Biochemist: The target is Thioredoxin-1 from Inbricusvirus inbricus: MTREEFDNAVAVGPKLMVRFTASWCGPCKVYGPVFDEVLDKHPEVNTLVIDADSNKELCASLGVRGLPTTMRFENGALYSTKVGSLTAGQLETILAG

The starting antibody Fv, numbered sequentially along each chain, is: VH: EVQLQQSGAELVKPGASVKLSCTASGFTIDELAMHWVKQRPEKGLEWIGRISAYFGSTKYDPKFQDKATITADTSSNTAYLQLSSLTSEDTAVYYCAGSQSKYLAYWGQGTTLTVSS VL: DIQMTQSPASLSASVGETVTITCRASGNINYYFAWYQQKQGKSPQLLVYNAFLLADGVPSRFSGSGSGTQYSLKINSLQPEDFGSYYCQHGYSVPWTFGGGTKLEIK

Modelled complex:
Amino acid sequence: MTREEFDNAVAVGPKLMVRFTASWCGPCKVYGPVFDEVLDKHPEVNTLVIDADSNKELCASLGVRGLPTTMRFENGALYSTKVGSLTAGQLETILAG
Amino acid sequence: EVQLQQSGAELVKPGASVKLSCTASGFTIDELAMHWVKQRPEKGLEWIGRISAYFGSTKYDPKFQDKATITADTSSNTAYLQLSSLTSEDTAVYYCAGSQSKYLAYWGQGTTLTVSS
Amino acid sequence: DIQMTQSPASLSASVGETVTITCRASGNINYYFAWYQQKQGKSPQLLVYNAFLLADGVPSRFSGSGSGTQYSLKINSLQPEDFGSYYCQHGYSVPWTFGGGTKLEIK
């Protein structure tokens, strides 16, 4: 995914949650199901899952240094970034904030 | 490398039950949701349902809620589709698939089920 | 339930032509939209996700577009390997549903 494609993806709706992951990332394997379960309850919030190994240049340009990383975008602008596995409660807090 | 290997073709009689299997390699099935999709020869694709093995939760299309049961066994890394009270309308190819976000990123090779008297 | 109306049901075109396949959702699906390619005798494979993002290894002659309830797949400069069936899908809500499919035949 190019940076332009990413910027277009974050611009198309009012709310977007992006999750950065990799197959070698142990915490990501547990976090993925939790993220999906929470976001299923919020269909007005779009989601994007990015494999860091296939998107190294994109991750570098976005400052993604650790995995998993969760970013919330609102109206095309980065609203928050959290590094590490989040609980369902932490995800709901990000969605509300 | 992610692969989904499905069980072999089945020929069964009306009224019976069948249990189809889908074994994953390259990931564990509790990392993502496992889905089942039906395809009849003259028809398109129909989503049956999914299981999140991590939570042990399932979701079904209402059309399949009394027909299909989706289960998972994390110790064998295998998802299952059980179909009950088989009729000729159940003759189809059945795919398992693994989702990322809201799309089906990984697909098994399909299992042909034939229901014939 | 959200229904996907896909058109055309079949399409015949020559190598080098550009074709467009469309899907209309019966309700807003917020870009939870994907395209799949199924070659004869094979399983479906992801082609486009989030309405416009190409899956890994998909040639740039494929492009997805749309918003709200209307989405399109465009194939520029058709190649012989592009023939097969194409399906759209929404993942906005349970149940997930597919369009009726488009069979693309190359002359």

Structural biologist: Every structure and binding outcome here is a computed prediction, not a measurement.

Biochemist: What does heavy S101L do?

Structural biologist: It is predicted to impair binding severely. Heavy Ser101, in CDR-H3, hydrogen-bonds to target Thr47. Leucine has no hydroxyl and needs more room, so this spot may want something small and polar. The mutant has no reliable modeled placement in which to check that.

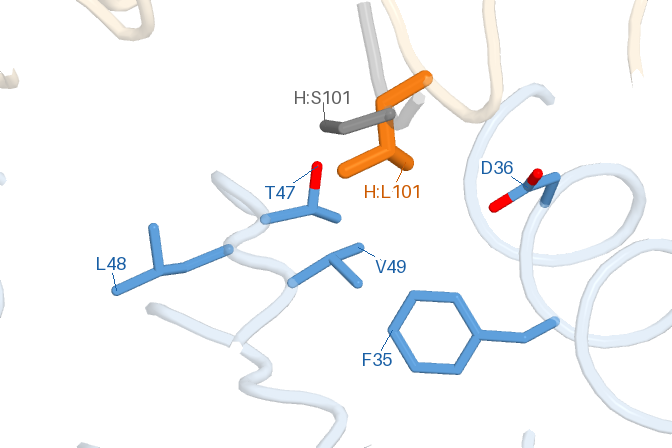
Heavy S101L is shown near target Phe35, Asp36 and Thr47 to Val49, with the old side chain gray, the new one orange and target residues blue. These views use one predicted model apiece and draw its polar contacts as dashes; a bond that most other predictions lack is treated as absent in the text.

Biochemist: And heavy F55L with light Y49V?

Structural biologist: That design comes out behind in the prediction. Heavy Phe55, in CDR-H2, lies against Pro33, Val34 and Glu37 on a target helix. Leucine loses Val34, as does neighboring heavy Tyr54. Light Tyr49, in the framework, grazes target Met1 and Leu48, whereas valine makes no lasting contact. Light Tyr32 gains packing on target Val45. Thinner coverage of the helix could explain the decline, but neither mutation is tested alone.

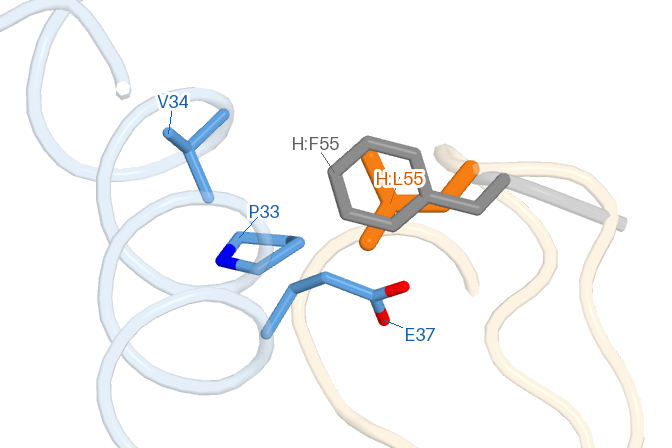
Heavy F55L is shown with target Pro33, Val34 and Glu37.

Biochemist: How about heavy Y103M with light Y92L?

Structural biologist: Predicted binding is greatly reduced. Heavy Tyr103, in CDR-H3, brushes target Val49, and methionine loses that touch. In CDR-L3, light residue 92 rests on target Pro33's distant neighbor along the chain, Pro43, as either tyrosine or leucine. These small contact changes don't explain so large a drop.

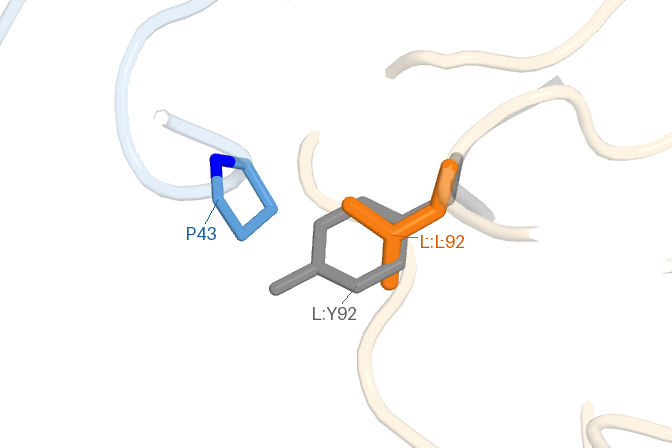
Light Y92L is shown beside target Pro43.

Biochemist: What happens with heavy D30T and light Y32W?

Structural biologist: The pair is predicted to improve binding, and both enter the parent sequence. Light Tyr32, in CDR-L1, packs against target Pro43 and Asn46 and hydrogen-bonds to the Val45 backbone. Tryptophan bonds to the target's Pro43 backbone instead and lies across Asn46 and Thr47. Heavy residue 30, in CDR-H1, only skims target Pro33 either way, and heavy Tyr54 loses target Val34. A broader ring with its own hydrogen-bond donor plausibly suits this junction of loop and strand, though the threonine may contribute too.

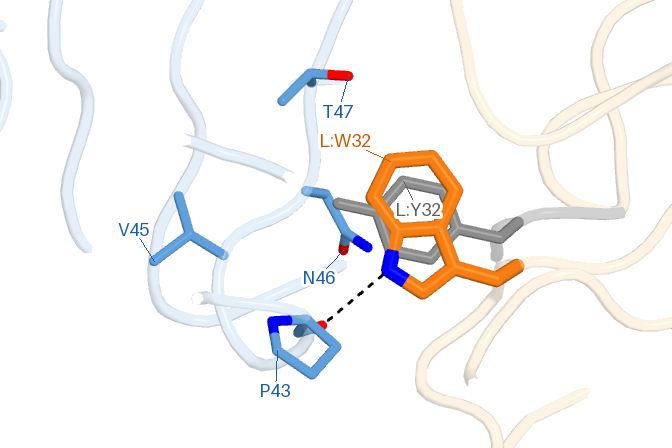
Light Y32W is shown with target Pro43, Val45, Asn46 and Thr47.

Biochemist: On that parent sequence, what about heavy Y54H with light L53S?

Structural biologist: It is a much poorer predicted binder. In the parent sequence, heavy Tyr54 covers target Val30 and Pro33, while light Leu53, in CDR-L2, meets target Met1. Both replacements are smaller and more polar, but the modeled complex is too uncertain to show which matters.

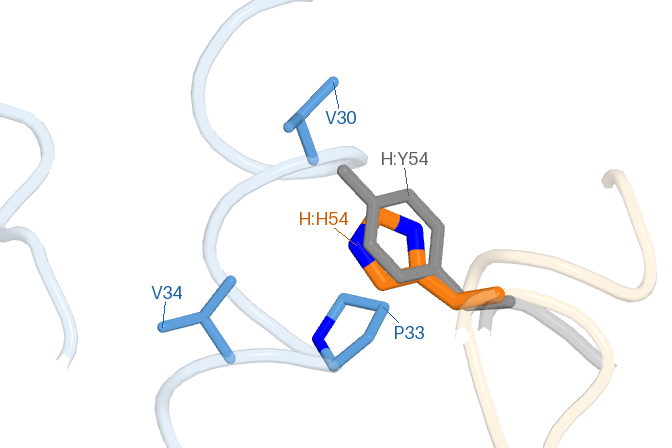
Heavy Y54H is shown near target Val30, Pro33 and Val34.

Biochemist: And heavy Y54R alone?

Structural biologist: It is predicted to bind far more weakly. Arginine keeps target Pro33 but loses Val30, and light Asn30 now bonds to target Asn46 through its side chain instead of its backbone. My inference is that a long, charged side chain is unwelcome against this nonpolar patch.

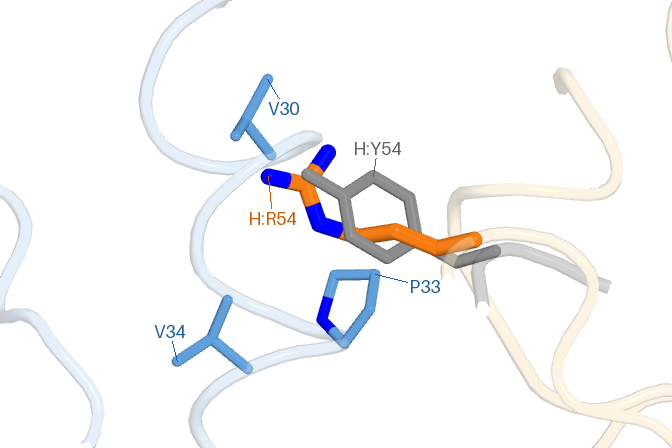
Heavy Y54R is shown with target Val30, Pro33 and Val34.

Biochemist: How does heavy Q100A with light F52P fare?

Structural biologist: It falls far behind in the prediction. Heavy Gln100, in CDR-H3, lightly touches target Arg19, Asp36 and Val49. Light Phe52, in CDR-L2, sits on Ala9 and Val12 of a target helix. Proline removes that ring and constrains the backbone, possibly distorting the loop. With two mutations and no dependable structure, the cause stays open.

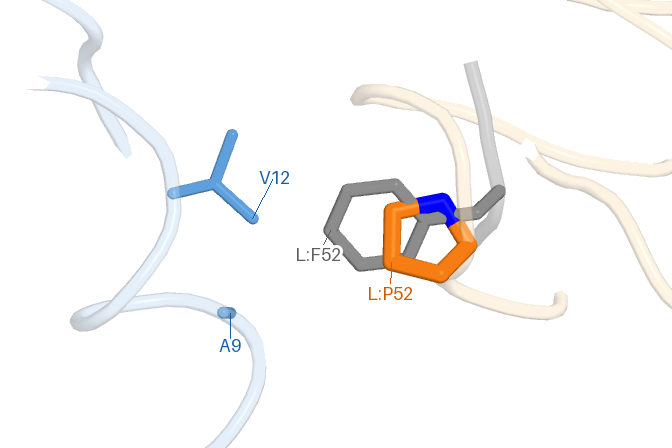
Light F52P is shown beside target Ala9 and Val12.

Biochemist: What about heavy E31D/Q100D?

Structural biologist: Predicted binding is sharply reduced. Heavy Glu31, in CDR-H1, leans on target Lys29, and aspartate keeps the charge with less reach. Heavy Asp100 would bring a negative charge near target Asp36, though also near Arg19. Lost reach or repulsion is possible, but the new contacts can't be assigned with confidence.

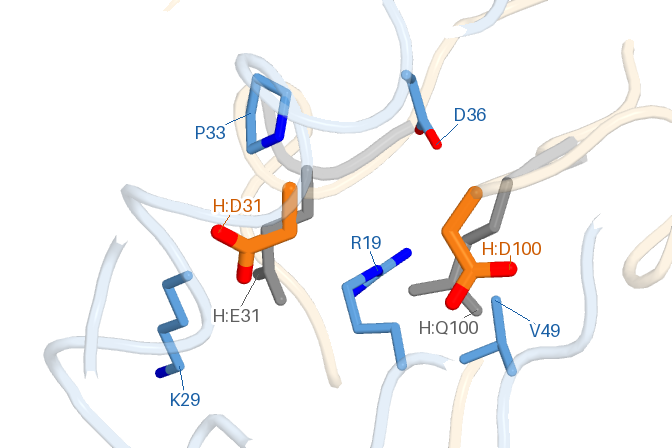
Heavy E31D/Q100D is shown with target Arg19, Lys29, Pro33, Asp36 and Val49.

Biochemist: And light Y92H?

Structural biologist: This design is predicted to bind more weakly. Both rings rest on target Pro43, so the contacts give no clear reason. The more polar histidine may be a poorer partner for proline's hydrocarbon ring.

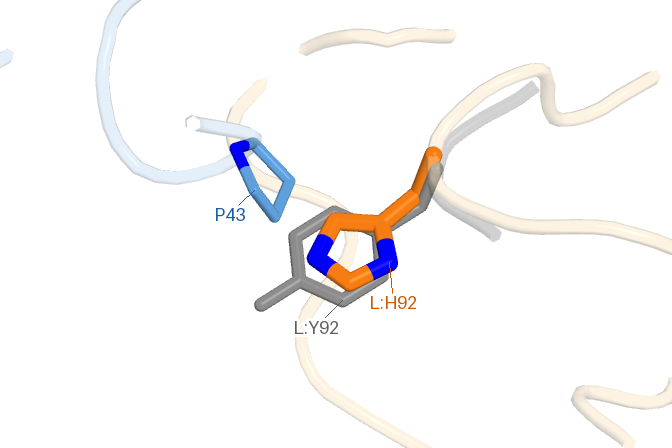
Light Y92H is shown against target Pro43.

Biochemist: What does light Y31I do?

Structural biologist: It is predicted to bind much more tightly and joins the parent sequence. In CDR-L1, the tyrosine contacts target Val12, whereas isoleucine settles against target Asn46. Heavy Lys102 gains a hydrogen bond to the target's Asp40 backbone and packing on Pro43. Light Asn30 loses its bond to the target's Glu44 backbone and engages Asn46 with its side chain instead of its backbone. The compact, branched residue may let both chains seat better around this target loop.

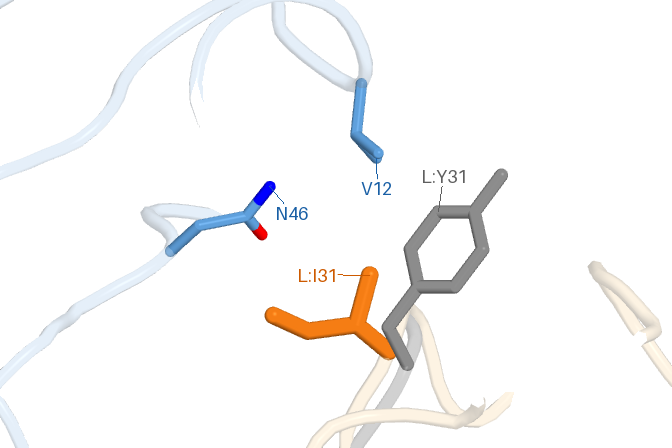
Light Y31I is shown with target Val12 and Asn46.

Biochemist: How about heavy K102R?

Structural biologist: It comes out ahead in the prediction and is carried forward. In CDR-H3, the lysine already forms a salt bridge with target Asp40, bonds to its backbone and contacts Pro43. Arginine keeps all that, adding a hydrogen bond to the target's Leu39 backbone and packing on Asp40. Its flat guanidinium group offers several donors, which probably suits the carbonyls at this helix end.

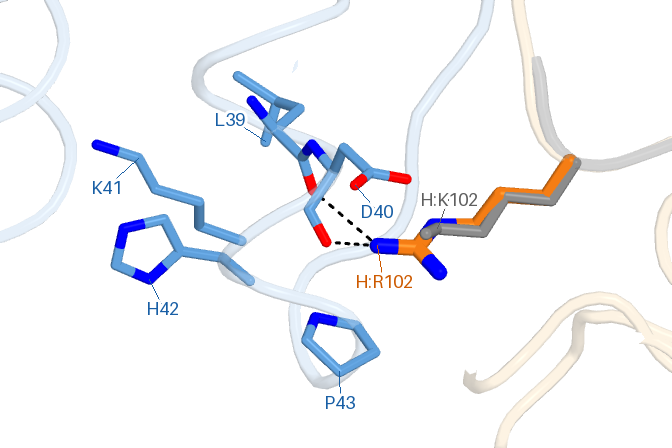
Heavy K102R is shown with target Leu39 through Pro43.

Biochemist: And heavy Y54L with light L53S?

Structural biologist: Together they are predicted to impair binding greatly. Heavy Leu54 keeps target Pro33 but loses Val30. Light Leu53 by now only grazes target Met1, Glu5 and Leu48, and serine retains just the Met1 touch. Elsewhere, heavy Arg102 loses its salt bridge to target Asp40, and light Phe52 loses target Ala9. This suggests a wider loosening that I can't assign to either mutation.

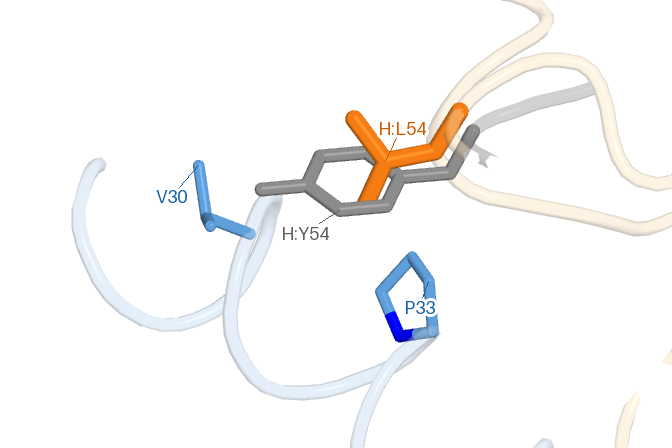
Heavy Y54L is shown near target Val30 and Pro33.

Biochemist: What happens with heavy Y54A?

Structural biologist: Predicted binding is essentially unchanged, and the parent sequence keeps tyrosine. Alanine also holds target Pro33 and loses Val30. The ring and its Val30 contact therefore look dispensable here. The other designs mutated at this position more likely suffer from what they introduce, or from an accompanying mutation.

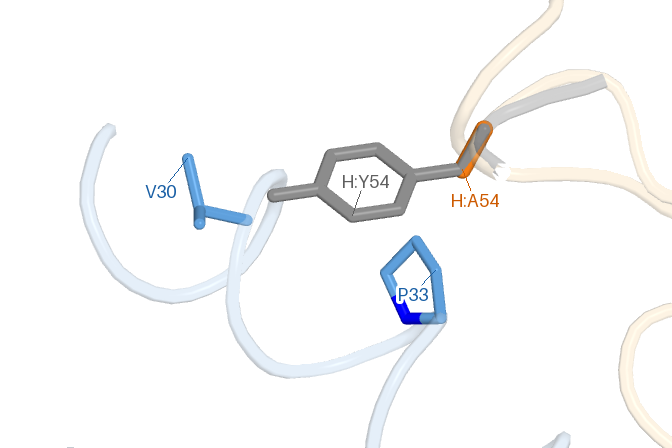
Heavy Y54A is shown with target Val30 and Pro33.

Biochemist: And light Y92I?

Structural biologist: It comes out about level in the prediction and isn't adopted. Isoleucine covers target Pro43 as tyrosine does, although light Trp32 loses its packing there and heavy Arg102 loses its salt bridge to target Asp40. A nonpolar side chain can apparently serve without being aromatic.

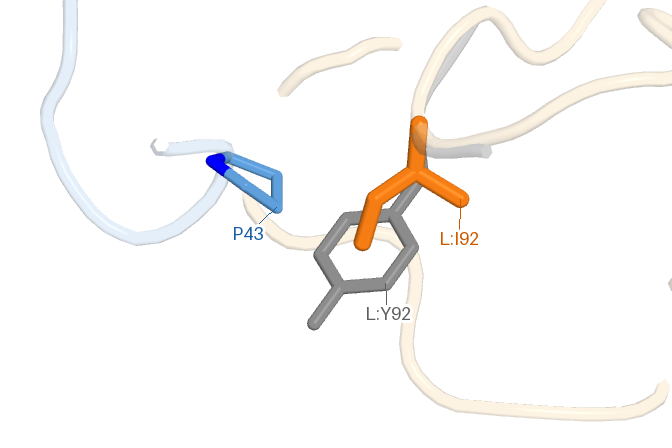
Light Y92I is shown beside target Pro43.

Biochemist: What about heavy Q100N?

Structural biologist: Predicted binding stays about the same, so glutamine remains. The shorter amide keeps the faint contacts with target Arg19, Asp36 and Val49. Heavy Ser101 loses its hydrogen bond to target Thr47 at no evident cost, suggesting that heavy S101L suffers more from bulk than from losing that bond.

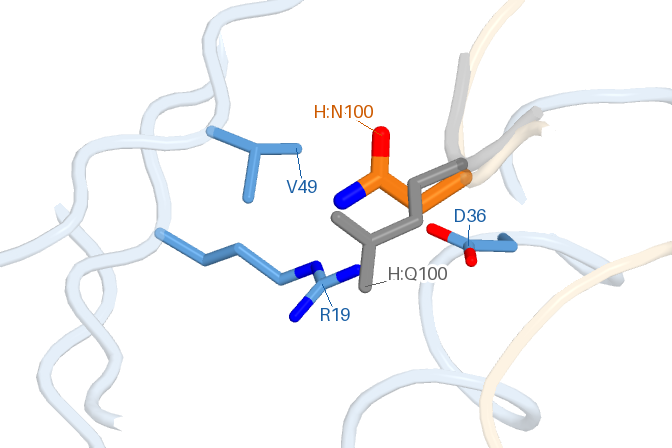
Heavy Q100N is shown with target Arg19, Asp36 and Val49.

Biochemist: How does heavy Q100D/R102Y fare?

Structural biologist: It is a far poorer predicted binder. Tyrosine cannot reproduce arginine's salt bridge and multiple backbone bonds around target Leu39 and Asp40, while aspartate adds negative charge near target Asp36. That probably mismatches this acidic surface, but no trustworthy placement emerges and the two effects aren't separated.

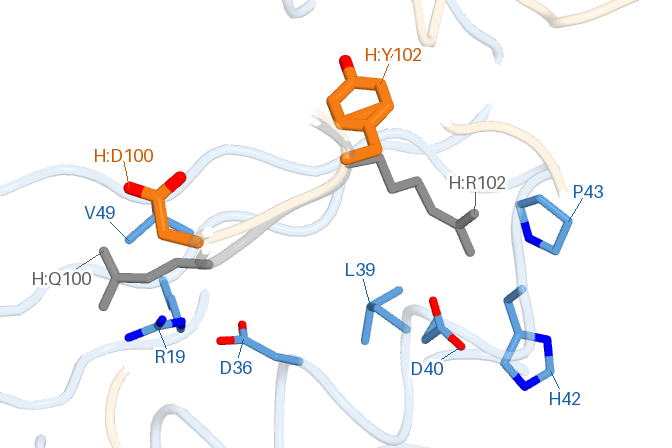
Heavy Q100D/R102Y is laid onto the parent sequence's pose, near target Arg19, Asp36, Leu39, Asp40 and Pro43.

Biochemist: Which design is best overall?

Structural biologist: The one with heavy D30T/K102R and light Y31I/Y32W. It has a confidently modeled interface and is predicted to bind much more tightly than the start: VH: EVQLQQSGAELVKPGASVKLSCTASGFTITELAMHWVKQRPEKGLEWIGRISAYFGSTKYDPKFQDKATITADTSSNTAYLQLSSLTSEDTAVYYCAGSQSRYLAYWGQGTTLTVSS VL: DIQMTQSPASLSASVGETVTITCRASGNINIWFAWYQQKQGKSPQLLVYNAFLLADGVPSRFSGSGSGTQYSLKINSLQPEDFGSYYCQHGYSVPWTFGGGTKLEIK

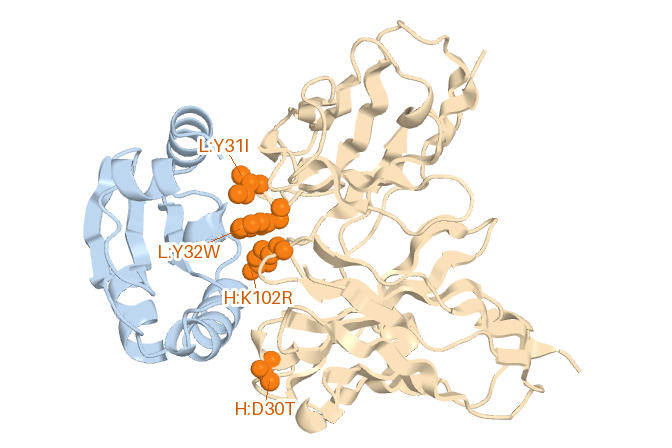
The whole final complex is shown with the target pale blue, the binder pale orange and the mutated side chains as orange spheres.

Biochemist: So what does this target want from a binder?

Structural biologist: The predictions favor close engagement of target Leu39 through Thr47. That means arginine at heavy 102 for target Asp40 and nearby carbonyls, compact isoleucine at light 31 against target Asn46, and tyrosine or isoleucine at light 92 over target Pro43. Tryptophan at light 32 is favored too, though only tested together with heavy Thr30.

The best model also retains heavy Arg50's salt bridge to target Asp40, hydrogen bonds from light Asn30 and Asn50, and the rings of heavy Phe55 and light Phe52 on target helices, although no single mutation tests these. Heavy 54 tolerates alanine, and heavy 100 accepts either amide.

The predictions disfavor leucine's bulk at heavy 101, arginine at heavy 54 and histidine at light 92. Aspartate at heavy 100, proline at light 52 and serine at light 53 are also suspect, but only on evidence from paired mutations.